The target was methionine--tRNA ligase: MGTPLIDISYFEKLDIRVGKVLSAEKVTGSRKLLRLIVDIGNEERQLIAGVAEYYEPKDLIGKYVVVLANLKPKRIMGLESKGMILAADASGVPVLLTVDKEVPPGSRVK

The starting antibody Fv, with VH and VL each numbered sequentially, was: VH: QVQLQESGPGLVKPSQTLSLTCSFSGFSLTGTFAEYGWIRQPSGKGLEWLAHIWGFDVEVYNPSLKSRLTISKDTSKNQVSLKITSVTAADTAVYFCAHDGDDGNGFEYWGQGTLVTVSS VL: DIQMTQSTSSLSASVGDRVTITCRASQSIDKYLNWYQQKPGKAVKLLIYYASELQSGVPSRFSGSGSGTDYTLTISSLQQEDFATYFCQQAYDSAFTFGQGTKLEIK

Co-folded model of the target and the binder:
């Protein structure tokens, strides 16, 4: 069966923004995690992302990403993650979402 | 429904290795940011966290016991295991496995616990 | 190691009472604090996470509060089924620690 239908009001609860990666580094003790600092318009946000096997830190700096900004914080390997970066799941390989034209960091996704 | 079930030896002699297994039903061990942990409780005492393993396969150990502990995860069997080497009477306790899902809400699911007694 | 201290090891109370259980961390843990309930013969139950968030399926008479080093669990109107031992646990550090527990007993 398919995914249950939802009302648009459920989607409107999500705070999804375009962010710009300011810094990226590998998390000590893990081959799979990157620590990112992302400009989401009104602040610079720390995010932990499970994409290190597919993206080098240097290649992410300056890139635009899509951020779900209103997730409850989680501490991962002693590091706080205040949201998540969105990616397409290509048969278990995460492919990051971005914008096809430059927009200001913090631009809302609707 | 998610269920966790501990399996252990009941009785272990001093200096031997204690091996515990937690079997999961109702879901797969596939969450990248999930945690699978072991906690113990000596009779009449509080809870002591021993170790957990992340879905991304990094192991974290209680520093006071680290040299004696090994945690592992076998996704094909839907199991998480703990070994404790060189046991003494101080290792007598009820042993619980527990699970924190990708949402990070703390240990939401616990097994009922299994008693392990270390005695000659 | 972050020490978690529950200064009261046991409390006596009556059904209908308002009960407060406290927990102090040896350093700031930024609300990365969980509360658990333990009853004999039952699985341990998560009540509160991130200091104040009510776990799904937990009655609304349970609430949590606090920040920094000082945290509380409150039961607004004690029920018969609430007599149990309550543990706080910090999730700030990679190495988790629990408080010693507070046993809530019938008066």
């Amino acid at each position: 069966m398919g995914t249950p239908l939802i009302d648009i009001s459920y989607f409107e609860k999500l705070d999804i923004r375009v962010g710009k990666v300011l810094s990226a580094e590998k998390v000590t003790g893990s081959r799979k995690l990157l620590r990112l600092i992302v400009d989401i318009g009104n602040e610079e946000r720390q995010l932990i992302a499970g994409v290190a096997e597919y993206y080098e830190p240097k290649d992410l700096i300056g890139k635009y990403v899509v951020v779900l900004a209103n997730l409850k914080p989680k501490r991962i390997m002693g590091l706080e993650s205040k949201g998540m970066i969105l990616a397409a799941d290509a048969s278990g390989v995460p492919v990051l979402l971005t914008v096809d034209k430059e927009v200001p960091p913090g631009s809302r996704v609707k | 429904q998610v269920q966790l079930q501990e399996s252990g030896p009941g009785l272990v002699k001093p200096s031997q290795t204690l091996s515990l297994t937690c079997s999961f039903s109702g879901f797969s061990l596939t969450g990248t940011f999930a945690e699978y942990g072991w906690i113990r409780q000596p009779s009449g005492k509080g809870l002591e966290w021993l170790a957990h393993i992340w879905g991304f396969d990094v192991e974290v150990y209680n520093p006071s016991l680290k040299s004696r502990l090994t945690i592992s995860k076998d996704t094909s069997k839907n199991q998480v295991s703990l070994k404790i080497t060189s046991v003494t009477a101080a290792d007598t306790a009820v042993y619980f496995c527990a699970h924190d899902g990708d949402d990070g809400n703390g240990f939401e699911y616990w097994g009922q616990g299994t008693l392990v007694t270390v005695s000659s | 190691d972050i020490q978690m201290t529950q200064s009261t090891s046991s409390l006596s109370a009556s059904v209908g009472d308002r009960v407060t259980i406290t927990c102090r961390a040896s350093q700031s843990i930024d609300k990365y604090l969980n509360w658990y309930q333990q009853k004999p013969g039952k699985a341990v139950k998560l009540l509160i996470y991130y200091a104040s968030e009510l776990q799904s399926g937990v009655p609304s008479r349970f609430s949590g509060s606090g920040s920094g080093t000082d945290y509380t669990l409150t039961i607004s109107s004690l029920q018969q089924e609430d007599f149990a031992t309550y543990f706080c646990q910090q999730a700030y550090d990679s190495a988790f620690t629990f408080g010693q527990g507070t046993k809530l007993e019938i008066k």

Every structure and every change in binding described here was computed, and none was measured.

The first candidate combined D to K at VH position 100, Y to I at VL position 32 and S to T at VL position 94. Computed against the starting design, it was strongly negative for binding. No reliable pose emerged. VL Y32 had lain along target P73, K74 and R75 and hydrogen-bonded to E80, so losing its ring may have hurt, as may placing a lysine near target K74.

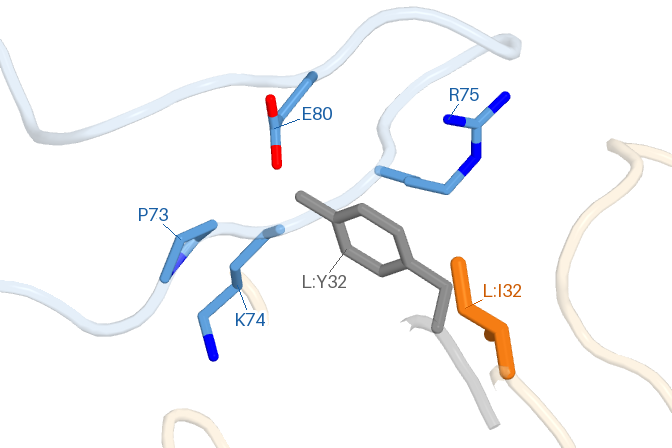
Y to I at VL position 32, with the old side chain gray, the new one orange, and target P73, K74, R75 and E80 blue. Here and below, any dashes link polar atoms that lie close in one sampled model; the discussion ignores those that don't recur across predictions.

The second candidate made three VL mutations: Y to W at position 32, S to A at 94 and F to Y at 96. Predicted binding improved, and this became the current lead. VL W32 gave up the hydrogen bond to target E80 but still covered P73 through R75, while VL A94 settled against target M77, which serine had only grazed. Better nonpolar contact may explain the gain. VL position 96 made no lasting contact with either side chain in place.

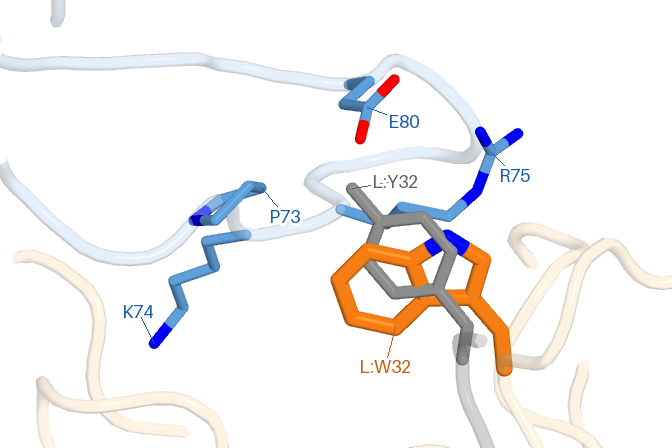
Y to W at VL position 32, beside target P73, K74, R75 and E80.

Next came W to N at VL position 32 and Y to Q at VL position 92. The modelled outcome was a large loss of engagement. The complex could not be placed with confidence. Both rings had rested against target R75, and smaller amides probably could not replace their broad surfaces.

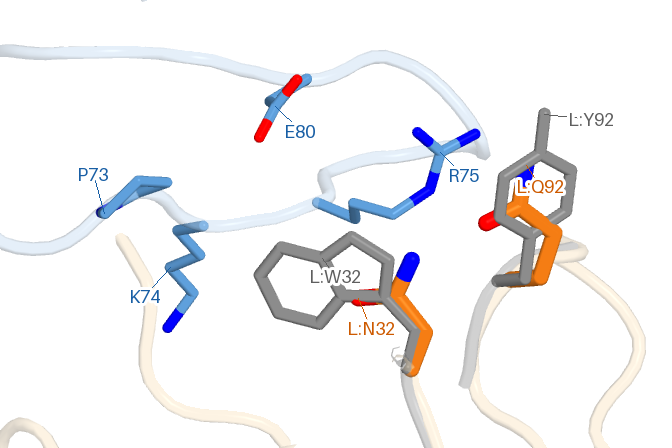
W to N at VL position 32 and Y to Q at VL position 92, overlaid on the earlier pose with target P73, K74, R75 and E80.

With Y to F at VL position 49 and Y to T at VL position 92, predicted engagement faded. VL F49 still touched target K72 but lacked the hydroxyl that had hydrogen-bonded to it. VL T92 kept the backbone hydrogen bond to target R75 but lost the ring's packing. Either loss could have mattered.

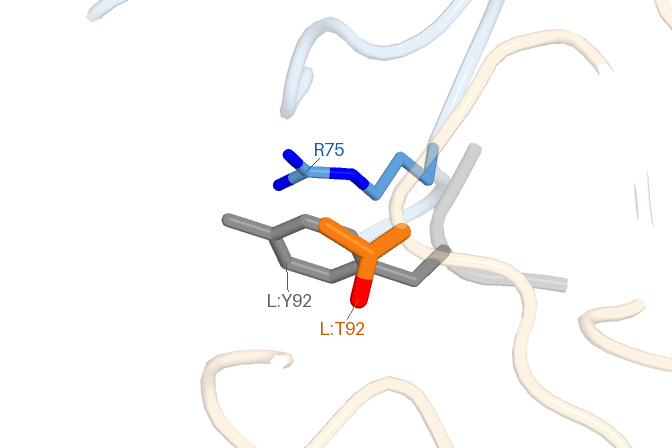
Y to T at VL position 92, beside target R75.

The fifth candidate carried V to H at VH position 58, G to W at VH position 104 and A to S at VL position 94. Computed against the current lead, it was strongly negative for binding. It gave no dependable pose. VH V58 and VL A94 had both touched target M77, which may suit polar neighbors poorly, and tryptophan may not have fitted where glycine sat near target K74.

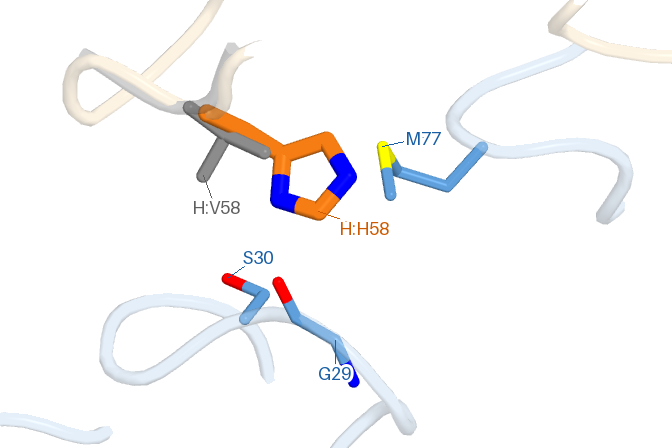
V to H at VH position 58, overlaid on the earlier pose with target G29, S30 and M77.

After two reversions, W to Y at VL position 32 and A to S at VL position 94, predicted binding was reduced. The hydrogen bond to target E80 returned, but contact between VL position 94 and target M77 thinned. Since VL Y96 remained, it could not alone account for the earlier gain: VL W32, VL A94 or both had contributed.

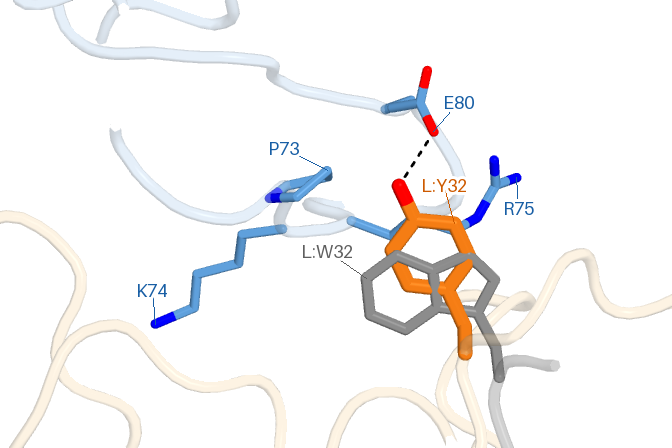
W to Y at VL position 32, beside target P73, K74, R75 and E80.

The seventh candidate brought D to S at VH position 102, Y to V at VL position 49 and D to R at VL position 93. The computed outcome was a large loss of engagement. No trustworthy pose was found. Removing two acids and adding arginine plausibly disfavored a target surface bearing K72, K74 and R75, and valine could not reproduce the hydrogen bond from VL Y49 to target K72.

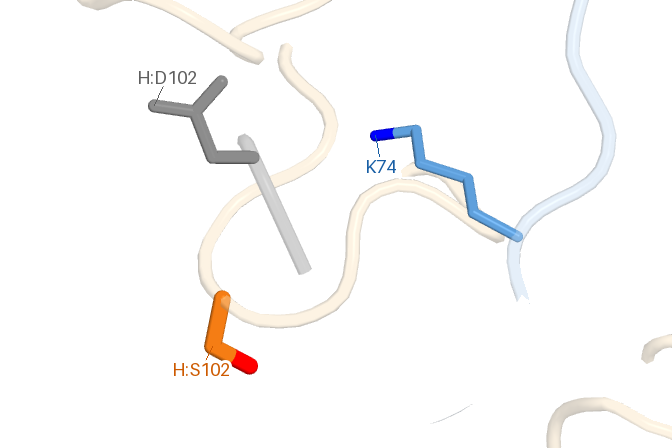
D to S at VH position 102, overlaid on the earlier pose with target K74.

With D to A at VH position 103, W to Y at VL position 32 and D to G at VL position 93, predicted engagement remained about steady, and the current lead stayed. Both aspartates had been marginal contacts. VL Y32 leaned on target R75 and hydrogen-bonded to E80. Tyrosine thus seemed workable with VL A94 present, although the other mutations may have offset a cost.

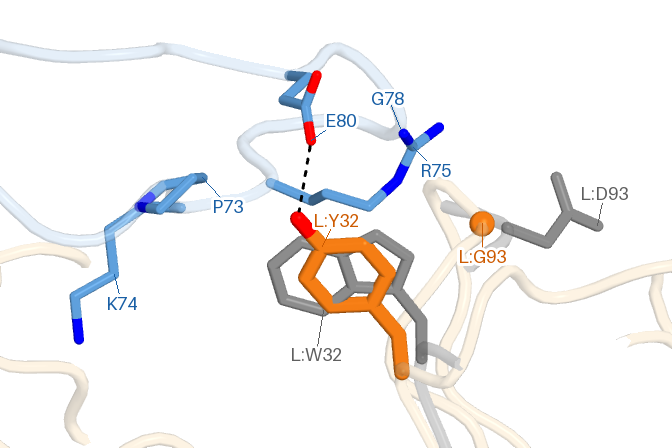
W to Y at VL position 32 and D to G at VL position 93, with target P73, K74, R75, G78 and E80.

The ninth candidate joined V to R at VH position 58 with Y to E at VL position 92 and D to N at VL position 93. Computed against the current lead, it was strongly negative for binding. Its placement was uncertain, but charged side chains had replaced a valine against target M77 and a ring against target R75, probably spoiling that packing.

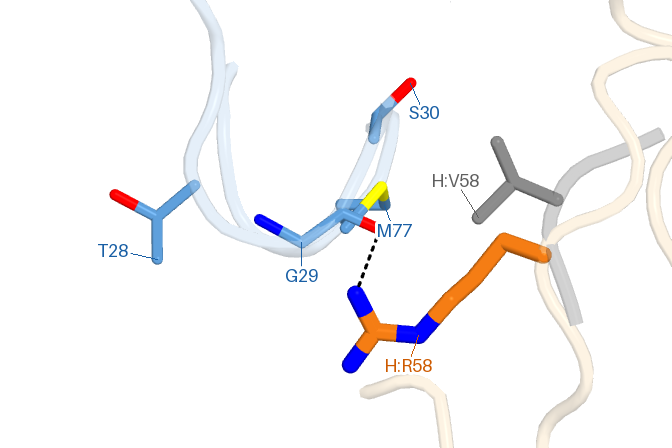
V to R at VH position 58, near target T28, G29, S30 and M77.

Three VL mutations followed: A to L at position 91, D to H at 93 and A to L at 94. Predicted binding was greatly reduced. No convincing pose remained. This loop had run close to target R75, M77 and G78, so larger side chains may have crowded it.

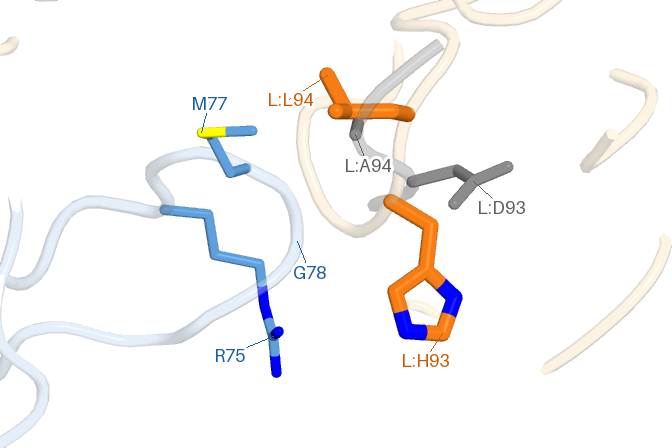
A to L at VL position 94 and D to H at VL position 93, near target R75, M77 and G78.

The eleventh candidate had F to Y at VH position 33, Y to R at VL position 92 and A to K at VL position 94. The modelled outcome for engagement was a loss. VH Y33 kept its contacts and added a hydrogen bond to the backbone of target G50, and VL K94 still reached target M77. However, VL R92 put positive charge beside target R75, and repulsion may have outweighed the new bond.

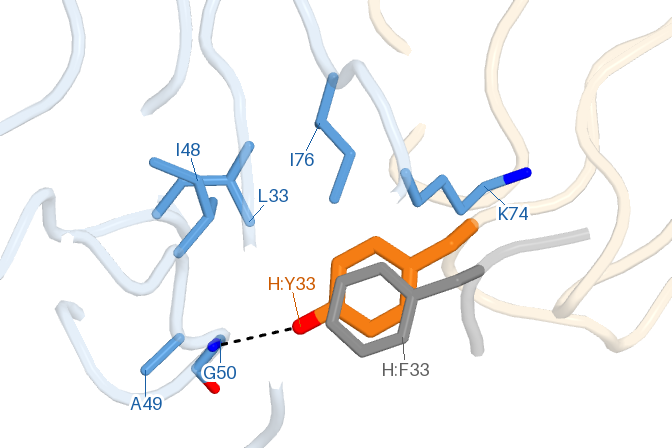
F to Y at VH position 33, among target L33, I48, G50, K74 and I76.

With T to A at VH position 32 and G to A at VH position 106, predicted engagement intensified, and this became the current lead. Neither position held a steady contact before or after. Elsewhere, VH F33 reached target M84 and VH V58 reached target L33, but the eighth candidate had shown the same shifts without benefit. The contacts therefore left the gain unexplained, though the alanines may have steadied their loops.

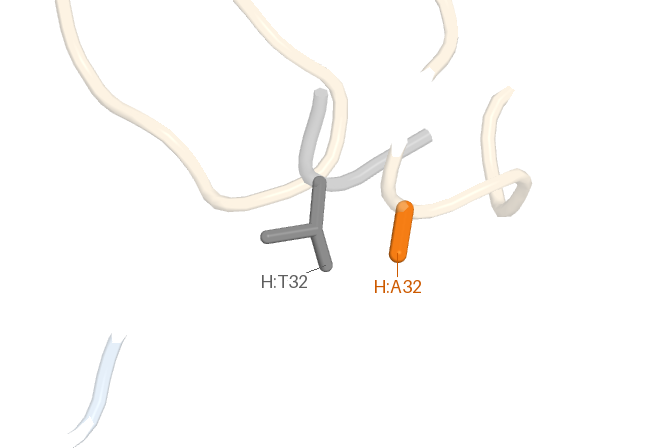
T to A at VH position 32, with no target residue near enough to draw.

The thirteenth candidate combined F to H at VH position 56, V to I at VH position 58 and Y to R at VL position 92. Computed against the current lead, it was negative for binding. VH I58 preserved valine's contacts, whereas VH H56 lost phenylalanine's hold on target L33 and I76. VL R92 again sat beside target R75, so lost packing and charge repulsion were both plausible causes.

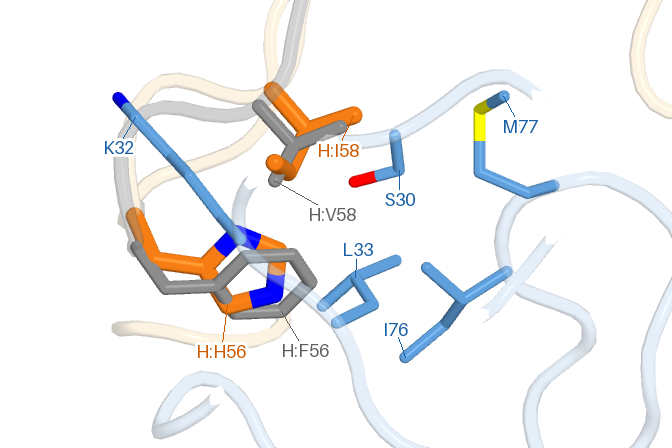
V to I at VH position 58 and F to H at VH position 56, with target S30, K32, L33, I76 and M77.

After E to M at VH position 35, F to M at VH position 56 and A to S at VL position 91, predicted binding improved, making this the current lead. Direct contacts did not explain it: VH M35 made no steady contact, VH M56 only brushed the patch phenylalanine had covered, and VL S91 stayed marginal. The benefit may have been indirect, since VH F33 now met target S81 and VH V60 met target M77.

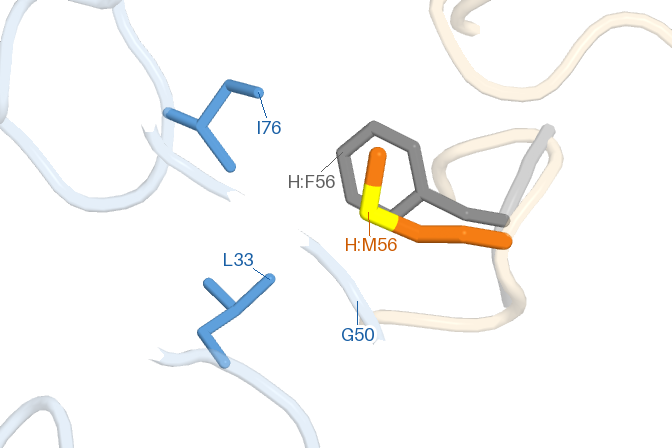
F to M at VH position 56, near target L33, G50 and I76.

Then came W to F at VH position 54 and K to N at VL position 31. The computed outcome for engagement was essentially no change, and neither was kept. The smaller ring held target I76 but released K74 and R75, and VH G101 lost its backbone hydrogen bond to target K74. New contacts from VH F33 and M56 may have compensated. VL position 31 stayed off the interface.

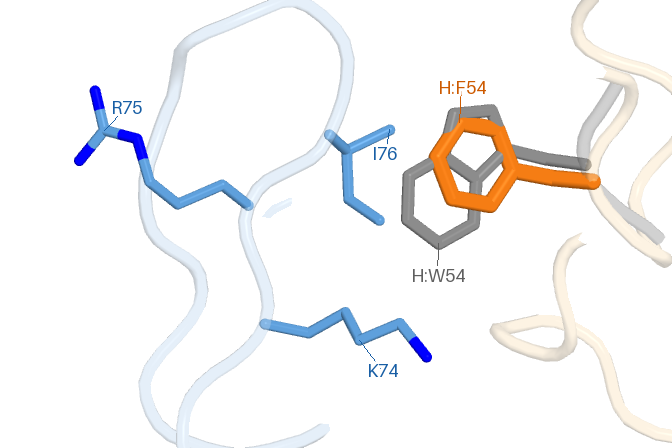
W to F at VH position 54, beside target K74, R75 and I76.

With D to S at VL position 30 and D to G at VL position 93, predicted engagement remained about level, and the current lead stood. The former position had no lasting contact and the latter only skimmed target G78, suggesting that these peripheral acids contributed little.

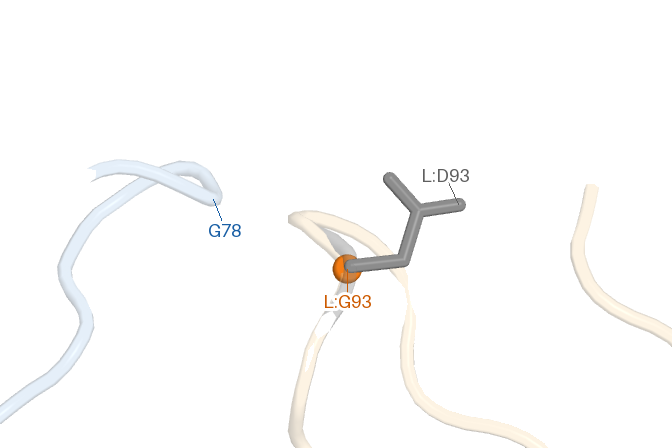
D to G at VL position 93, near target G78.

The seventeenth candidate carried W to L at VH position 54, N to S at VH position 105 and S to Q at VL position 91. Computed against the current lead, it was strongly negative for binding. VH L54 merely grazed target I76, where tryptophan had spanned K74 through I76. VH S105 lost asparagine's packing against target R75 and its hydrogen bond to that residue's backbone, while VL Q91 remained marginal. VH F33 also slipped from target S81 and M84, suggesting that the center of the interface had loosened.

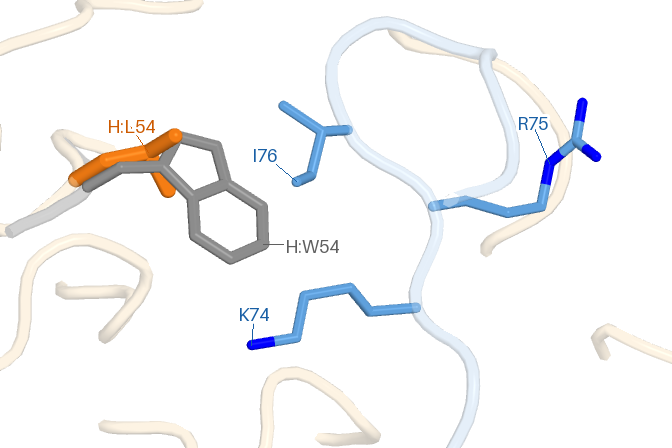
W to L at VH position 54, beside target K74, R75 and I76.

The best design overall was the fourteenth candidate, which included the mutations of the second and twelfth. It carried A32, M35, M56 and A106 in VH, and W32, S91, A94 and Y96 in VL. Its interface was confidently modelled, and it was predicted to bind far better than the start.

Its sequence was: VH: QVQLQESGPGLVKPSQTLSLTCSFSGFSLTGAFAMYGWIRQPSGKGLEWLAHIWGMDVEVYNPSLKSRLTISKDTSKNQVSLKITSVTAADTAVYFCAHDGDDGNAFEYWGQGTLVTVSS VL: DIQMTQSTSSLSASVGDRVTITCRASQSIDKWLNWYQQKPGKAVKLLIYYASELQSGVPSRFSGSGSGTDYTLTISSLQQEDFATYFCQQSYDAAYTFGQGTKLEIK

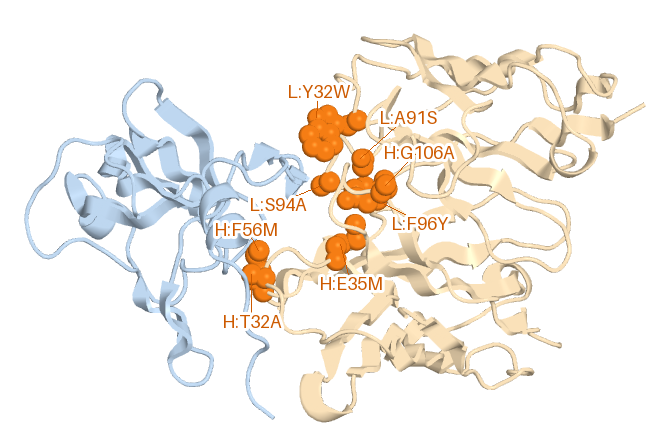
The whole final complex, with the target pale blue, the binder pale orange and the side chains that differ from the start as orange spheres.

The predictions favored aromatic cover over the target's P73 to I76 stretch, supplied by VH F33 and W54 and by VL W32 and Y92. Such rings suit both nonpolar residues and the long stems of lysine and arginine. Phenylalanine at VH position 54 and tyrosine at VL position 32 were tolerated in some combinations, whereas every candidate that replaced VL Y92 fared worse. Around target M77, the preference was for compact nonpolar side chains: VH V58, VH V60 and VL A94. VH position 56 did not need a ring.

Polar contacts completed the best model. VH D100 and D103 formed salt bridges with target K74 and K72, respectively, while hydrogen bonds involving backbone atoms linked VH D57 to target K32, VH G101 to target K74 and VH N105 to target R75.

Because mutations came in groups, each single-position preference remained an inference. Taken together, the predictions favored keeping the aromatic core and varying the residues around it, while avoiding positive charge near target K74 and R75, large polar side chains at VH position 58, and added bulk at VH position 104 or VL positions 91 and 94.